# Designing a nanobody against a cupin domain

The target is a cupin type-2 domain-containing protein from unclassified Candidatus Tectomicrobia.

Target sequence: MSGEGRPEGGRALAVNLGEMVRFVPGGISSRTVFKDERGQAILFCLAPGEDLLEHTAAHPAAVHILEGSGTFEMEGEVHPAAPGALFHLPARLPHAVRAEPGGKGLVFLLTMFFLPK

Starting nanobody, numbered sequentially along the chain: QVQLVESGGGLVQAGGSLRLSCAASRRLSDFHSVAWFRQAPGKEREFVAKISIRTGKTTYGDSVKGRFTISRDKGKNTVYLQMDSLKPEDTAVYYCAARTLDVGDRNYEIIYYWGQGTQVTVSS

Computed backbone of the complex, before any changes:
Amino acid sequence: MSGEGRPEGGRALAVNLGEMVRFVPGGISSRTVFKDERGQAILFCLAPGEDLLEHTAAHPAAVHILEGSGTFEMEGEVHPAAPGALFHLPARLPHAVRAEPGGKGLVFLLTMFFLPK
Amino acid sequence: QVQLVESGGGLVQAGGSLRLSCAASRRLSDFHSVAWFRQAPGKEREFVAKISIRTGKTTYGDSVKGRFTISRDKGKNTVYLQMDSLKPEDTAVYYCAARTLDVGDRNYEIIYYWGQGTQVTVSS
């Protein structure tokens, strides 16, 4: 990997994640909070009843539930997703997340740690 | 490149029916879901209906439940919105949107692809 054409990254950051929350009505949004060569953090907002069906990611991640309620599924188990909950996902672990129908939706921060190649 | 083209809009009397079509330039299986949204002048965009491509599960906004039906064509890259018992309040521009979770090596984001919309006008 060349050092030429480096992306922007590695800056200090202070934000209020609650002020970044934006819902797509009846949908899902994601917003990158930061991204550099070592990882990224992405804010996800799921409207009530929305879901991210089972999938995997190439890098390990931590998912920290910030607002709302729903469920988080991994390893065949269904876990409550409520403020304060944290889920650690090894690379390539299948997972799904669902916002409770009829509630306020579900907001979480996903922090991904890029593995060295 | 993803293109979505809506068709089937027009003027209809209250109580009537219309069927909207959303033709995609790619296989529907490339998306996680396809949805219809609508926006009336001076109002915020409102969710109408969604179909999950993998599961076929459908979801409807409260204002259209029981009157609208979303479906997909398995032979074509097309999603339909059947609108029955139309009311003047259903007057809006209707947009088709396809949603995916882009999961590449270092990508992890929700992407929406939007059509340009089709006008539906319901007269009393």
């Amino acid at each position: 990997m060349s050092g030429e054409g480096r992306p922007e990254g590695g800056r200090a950051l202070a934000v209020n994640l609650g002020e970044m929350v934006r819902f797509v009505p009846g949908g899902i949004s994601s917003r990158t909070v930061f991204k550099d060569e070592r990882g990224q953090a992405i804010l996800f907002c799921l409207a009530p009843g929305e879901d991210l069906l089972e999938h995997t990611a190439a890098h390990p991640a931590a998912v920290h539930i910030l607002e709302g309620s729903g469920t988080f599924e991994m390893e065949g188990e269904v876990h409550p997703a409520a403020p304060g909950a944290l889920f650690h996902l090894p690379a390539r672990l299948p997972h799904a997340v669902r916002a409770e129908p009829g509630g306020k939706g579900l907001v979480f921060l996903l922090t991904m740690f890029f593995l060295p190649k | 490149q993803v293109q979505l083209v809506e068709s089937g809009g027009g003027l209809v009397q209250a109580g009537g029916s219309l069927r909207l079509s959303c033709a995609a330039s790619r296989r529907l299986s490339d998306f996680h879901s396809v949805a219809w949204f609508r926006q009336a002048p001076g109002k915020e965009r409102e969710f109408v209906a969604k179909i999950s491509i993998r599961t076929g599960k459908t979801t409807y906004g409260d204002s259209v439940k029981g009157r609208f039906t979303i479906s997909r064509d398995k032979g074509k890259n097309t999603v339909y919105l059947q609108m029955d018992s139309l009311k003047p309040e259903d007057t809006a521009v209707y947009y088709c949107a396809a949603r995916t979770l882009d999961v590449g090596d270092r990508n992890y984001e929700i992407i929406y692809y939007w059509g340009q919309g089709t006008q539906v006008t319901v007269s009393s």

All structures and binding effects described here are computed, not measured.

## The CDR3 loop

The first variant, N107Q+Y108L+E109T+Y112I, is predicted to bind much more weakly than the starting design. Binder Tyr108 lies against the target's Ile42, Phe44, Ala57, Leu110 and Met112, while packing on and hydrogen bonding to its histidines. Leucine keeps most of the hydrophobic contact but loses Ala57 and the bonds to His55 and His95. Binder Ile112 also gives up tyrosine's bond to the target's Ile28 backbone.

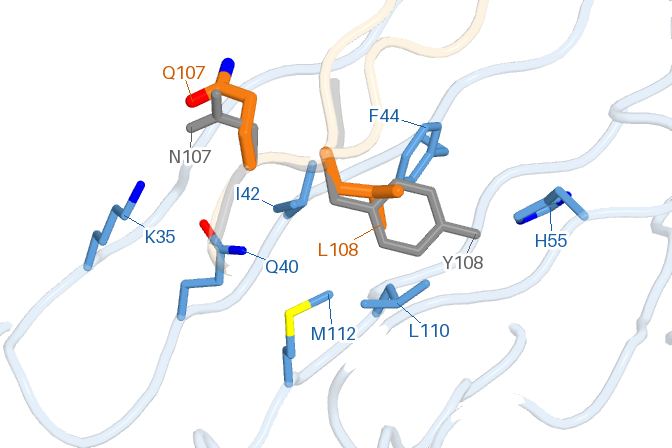
Y108L and N107Q near target Gln40, Phe44 and His55, with old side chains gray, new ones orange and target residues blue. In every panel, a dashed line is a polar contact in that particular model; a bond that most other predictions lack is treated as absent in the text.

With L101F+N107S, predicted affinity is higher, and this variant becomes the current lead. Binder Phe101 keeps leucine's contacts with target Phe44 and His55 and also reaches Leu52, while Ser107 drops only marginal contacts. The larger ring plausibly fills this hydrophobic site better, although neither change is tested alone.

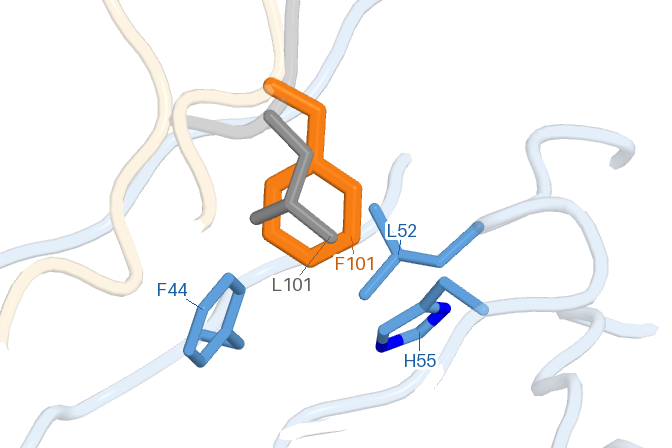
L101F beside target Phe44, Leu52 and His55.

H32D+F101L+D105Y+I110V leaves predicted affinity about the same, so the current lead stays. Binder Leu101 loses target Phe44 and Val110 loses Ser29, but Tyr105 adds packing on target Ala58 and His59. These effects may cancel.

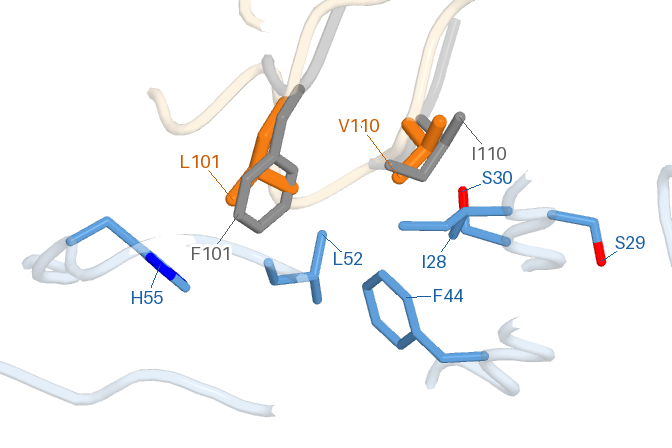
I110V and F101L near target Ile28, Ser30, Phe44 and Leu52.

## CDR2 and the target's acidic strand

S33A+S52K+V103T+D105Y outperforms the current lead in silico and replaces it. Binder Ser52 has no steady contact, whereas lysine forms salt bridges with target Glu50 and Asp51. Binder Tyr105 trades aspartate's side-chain hydrogen bond to target His59 for packing, keeping the backbone bond. The salt bridges are a likely source of the gain, since D105Y also appears in the preceding tie and the other changes make little contact.

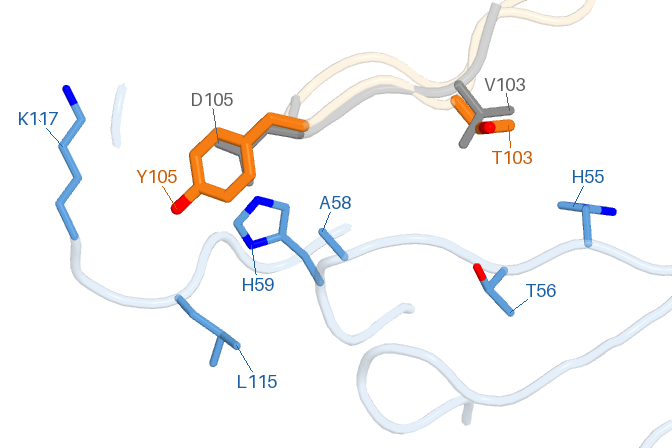
D105Y and V103T near target His55, Thr56 and His59.

K52R+T103S+Y112H is expected to hurt binding. Binder Arg52 keeps the salt bridge to target Asp51 and packs on Leu53, but loses Glu50. Binder His112 still bonds to the target's Ile28 backbone, though its packing shifts from Val24 to Gly26. A new hydrogen bond from binder Ser103 to the target's Thr56 backbone apparently does not compensate.

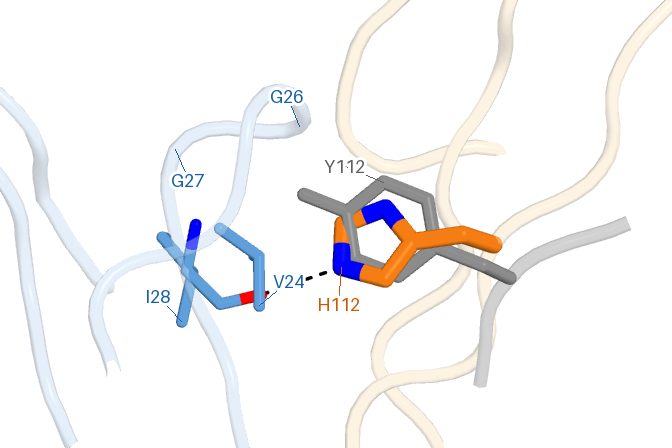
Y112H beside target Val24, Gly26 and Ile28.

## CDR3 and the surface around target Phe44

Predicted affinity is far lower for R99T+Y105M+S107T+Y108S, which has no reliably modelled binding position. In the current lead, binder Arg99 packs on target Ile28 and pairs with Glu50. Threonine lacks that charge and reach, and serine is too small to cover the surface under binder Tyr108.

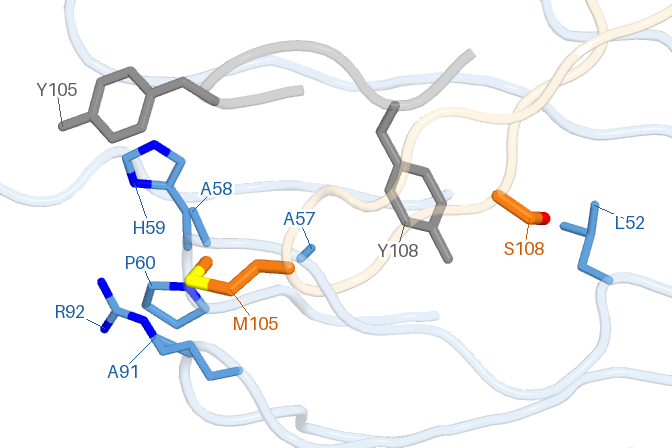
Y108S and Y105M overlaid on the current lead's pose, with target Leu52, Ala57 and His59.

F101S+Y112F underperforms by a wide margin in silico, also without a dependable pose. It removes the binder ring that rests on target Phe44, Leu52 and His55, along with the hydroxyl that can bond to the Ile28 backbone. Either loss could matter.

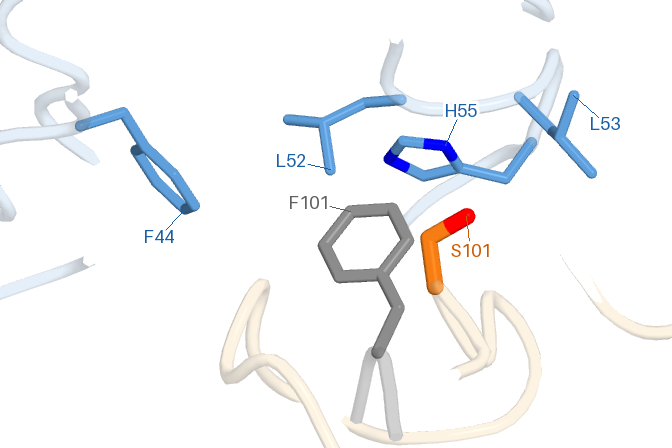
F101S beside target Phe44, Leu52 and His55.

H32D+T100I+I110V is predicted to bind more tightly and becomes the current lead. Binder Asp32 loses histidine's bond to the target's Asp51 backbone, and Ile100 has no steady target contact. Binder Val110 keeps its packing on target Ile28 and its backbone bond to Ser30, but no longer packs on Ser30. Apart from new packing of binder Lys52 on target Leu53, the contacts offer little explanation.

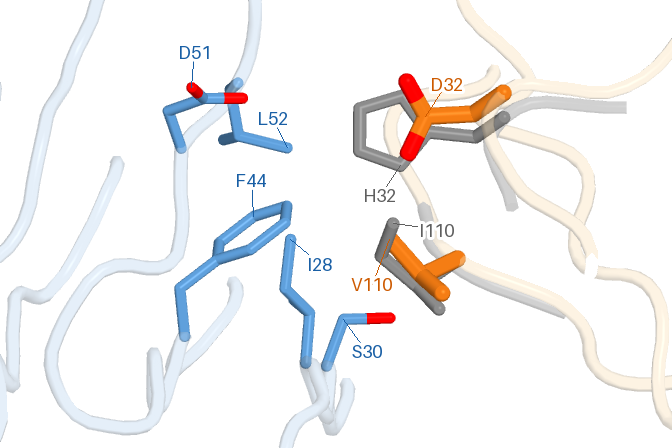
I110V and H32D near target Ile28, Ser30 and Asp51.

## The target's Glu50–His55 segment and nearby strands

K50T+R54E+R99H+Y112F is predicted to bind far more weakly. Binder Lys50 and Arg99 both form salt bridges with target Glu50, and neither replacement does. Binder Glu54 and Phe112 lose hydrogen bonds to the target backbone at Glu54 and Ile28, respectively. Because the binder retains Phe101 and Tyr108, the result suggests that these polar contacts matter in their own right.

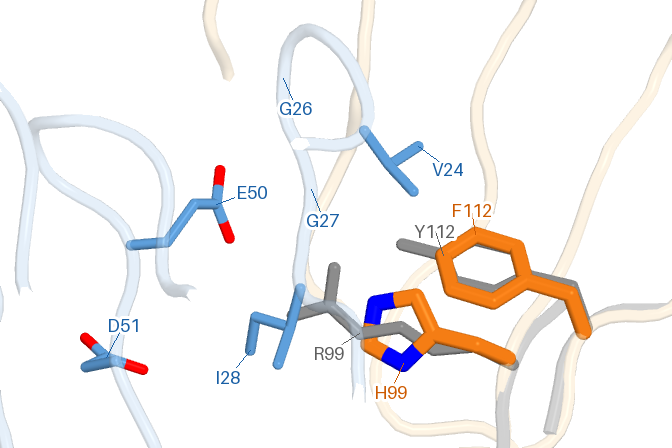
Y112F and R99H near target Val24, Ile28 and Glu50.

R54I+F101R+Y108N+V110K is expected to hurt severely, and its placement on the target is uncertain. Binder positions 101, 108 and 110 exchange side chains that pack on largely hydrophobic surface for charged or polar ones, which are costly to bury. Isoleucine also cannot supply the side-chain hydrogen bonding of binder Arg54.

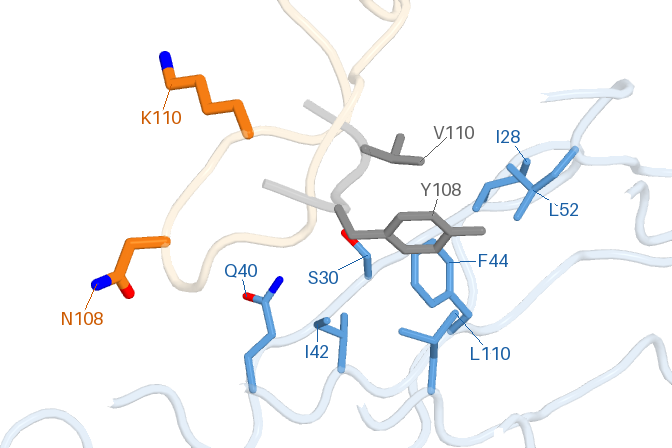
Y108N and V110K superimposed on the current lead's pose, with target Ile28, Ile42, Phe44 and Leu110.

For R106Y+Y108L, predicted affinity is lower. Binder Tyr106 preserves arginine's backbone bonds to target Lys35 and Gln40 and its packing on His59 and Phe114. Binder Leu108 still touches target Phe44, Leu110 and Met112, but loses His55, Ala57 and His95. The contacts therefore point to Y108L as the likelier cause.

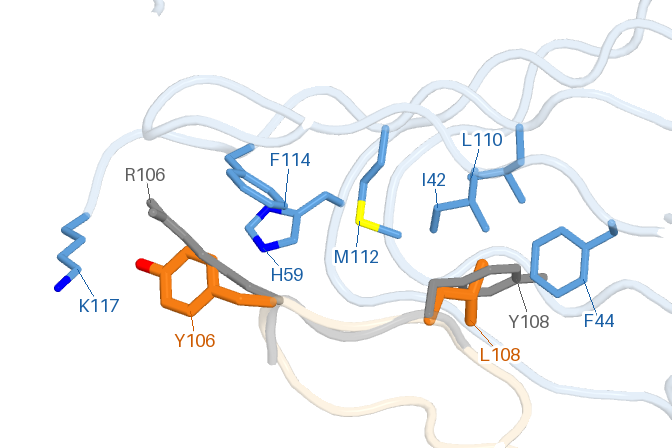
Y108L and R106Y near target Phe44, His59, Met112 and Phe114.

R54F+R99N+T103Q+Y108I falls far below the current lead in silico, with no well-defined complex. Neither arginine's replacement is charged, so the salt bridge from binder position 99 to target Glu50 cannot persist. Binder Ile108 also lacks a hydroxyl for the target's histidines.

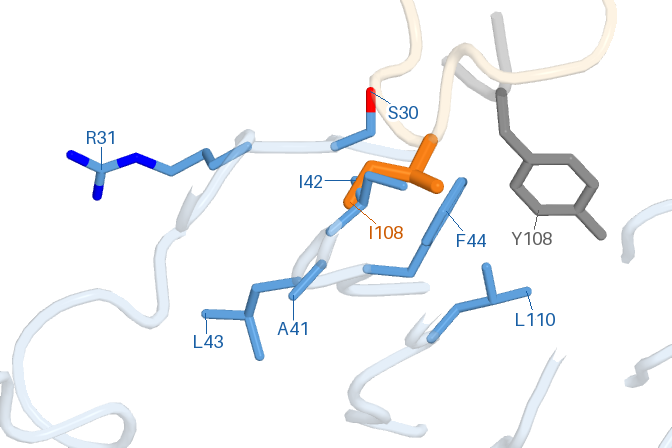
Y108I laid onto the current lead's pose, with target Ile42, Phe44 and Leu110.

K52L+T103K+R106P+Y108L is predicted to bind much more weakly and cannot be placed reliably. Besides replacing Tyr108, it removes the binder lysine that pairs with target Asp51. Proline has no backbone NH and restricts the loop, so it may disturb the backbone bonds from binder position 106 to target Lys35 and Gln40.

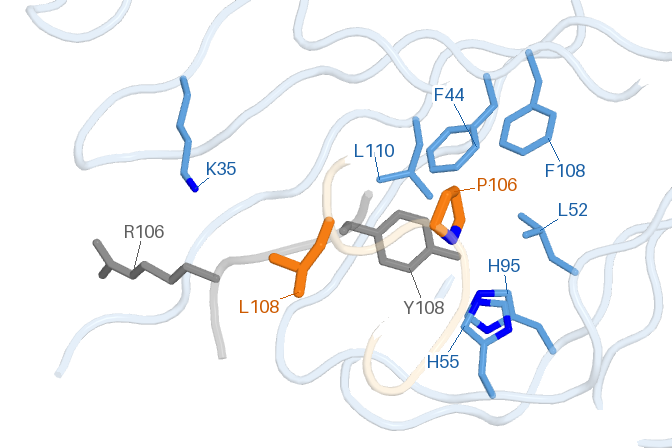
Y108L and R106P overlaid on the current lead's pose, with target Lys35, Phe44, His55 and His95.

Predicted affinity drops steeply with T55V+R99K+Y108L+Y112I, again without a trustworthy pose. Binder Thr55 only grazes target Leu53, and Lys99 retains a positive charge. Losing both binder tyrosines, as in the first variant, is a plausible explanation.

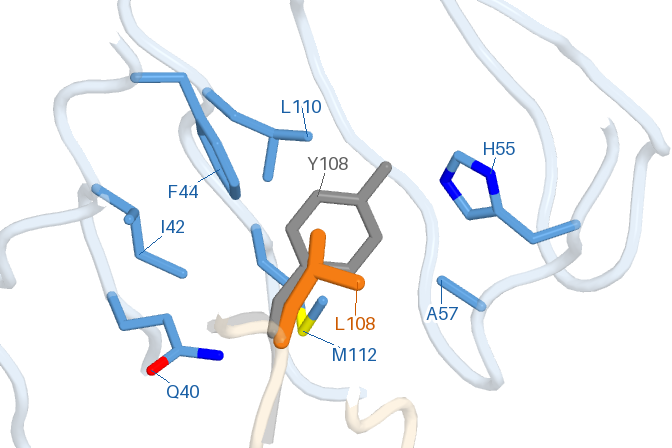
Y108L near target Ile42, Phe44, His55 and Met112.

## Binder residues 105–109 and their neighbors

T55Y+R99A+S107R+Y108F underperforms badly in silico. Binder Phe108 keeps all of tyrosine's packing and adds target Ile42, but cannot hydrogen bond to His55 or His95. Binder Ala99 loses target Ile28 and Glu50, Arg107 finds no steady partner, and Tyr55 gains packing on target Leu53. Extra packing does not seem to replace the polar contacts.

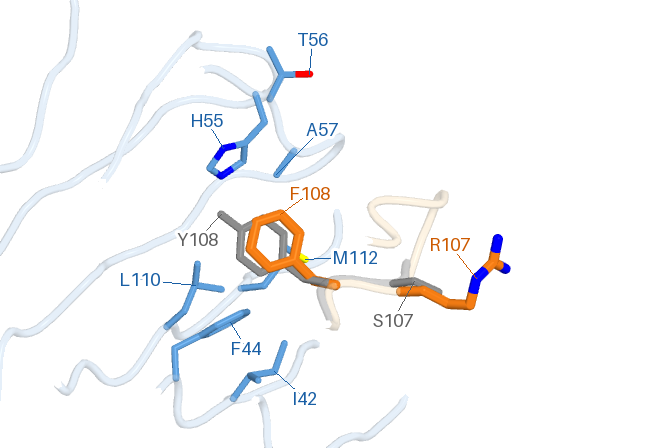
Y108F and S107R near target Ile42, Phe44 and His55.

Y105R+R106F+Y112K is expected to hurt. Binder positions 105 and 106 keep their backbone bonds, but Phe106 no longer packs on target His59. Binder Lys112 still bonds to the target's Ile28 backbone while losing Val24, and framework Phe47 loses target Pro25 and Gly26. Reduced packing may account for the decline.

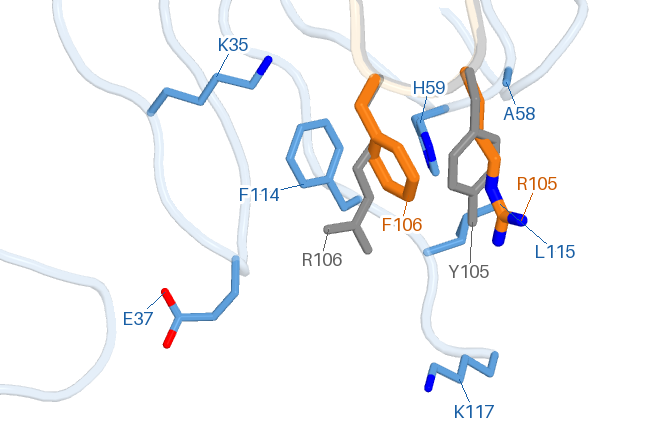
R106F and Y105R near target Lys35, His59 and Phe114.

With R99Y+S107D+Y108F+E109M, predicted affinity is much lower. Binder Asp107 gains a salt bridge with target Lys35, and Met109 remains marginal. Binder Tyr99 keeps target Ile28 but loses Glu50, while Phe108 again lacks the histidine bonds. Both Y108F variants also replace Arg99, so the cost of the missing hydroxyl cannot be separated out.

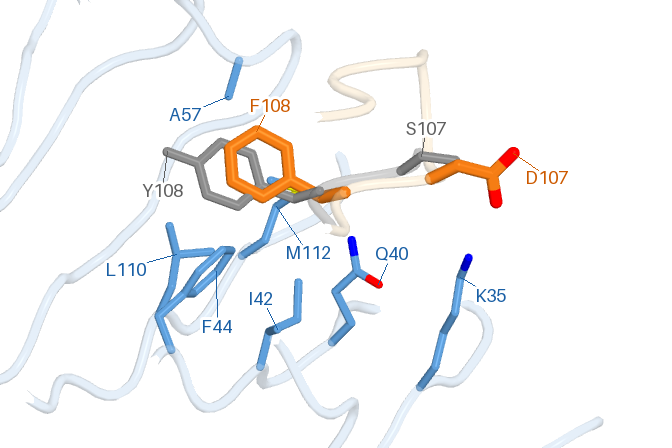
Y108F and S107D near target Lys35, Gln40 and Phe44.

## What the target wants from a binder

The best design carries H32D+S33A+S52K+T100I+L101F+V103T+D105Y+N107S+I110V. It is predicted to bind far more tightly than the starting design, and its interface is modelled with confidence.

Final sequence: QVQLVESGGGLVQAGGSLRLSCAASRRLSDFDAVAWFRQAPGKEREFVAKIKIRTGKTTYGDSVKGRFTISRDKGKNTVYLQMDSLKPEDTAVYYCAARIFDTGYRSYEVIYYWGQGTQVTVSS

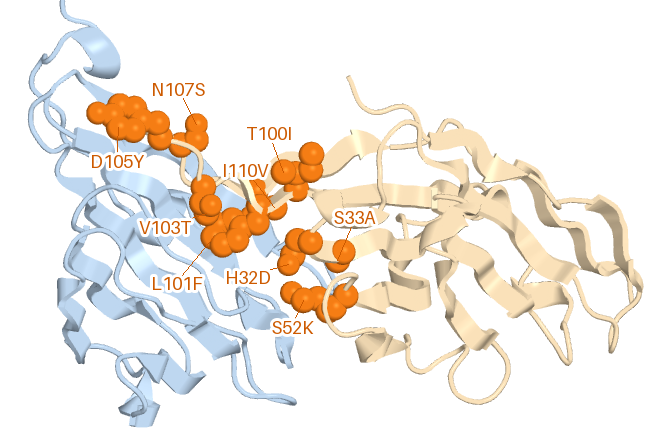
The final complex, with the target pale blue, the binder pale orange and side chains that differ from the start as orange spheres.

The predictions favor a CDR3 that combines hydrophobic packing with specific hydrogen bonds. Binder position 108 suits tyrosine, whose ring covers target Phe44, Leu110 and Met112 while its hydroxyl reaches His55 and His95. Every variant replacing it has lower predicted affinity, though each carries other changes. Binder position 101 suits a large hydrophobic residue such as phenylalanine, and position 110 accepts valine or isoleucine against target Ile28. Binder Tyr112 both packs on target Val24 and bonds to the Ile28 backbone.

Positive charge is favored opposite the target's acidic strand, with binder Lys50 and Arg99 at Glu50 and Lys52 at Asp51. Binder Arg54 and Phe47 add contacts at target Leu53–Glu54 and Pro25–Gly26, respectively. Binder positions 105 and 106 hydrogen bond through their backbones, and keep those bonds with several different side chains.

The predictions argue against small polar or charged residues at the binder's hydrophobic contacts, against removing the partners of target Glu50 and Asp51, and tentatively against proline at binder position 106. In these variants, new contacts at the edge of the interface never make up for losing Tyr108 or Arg99.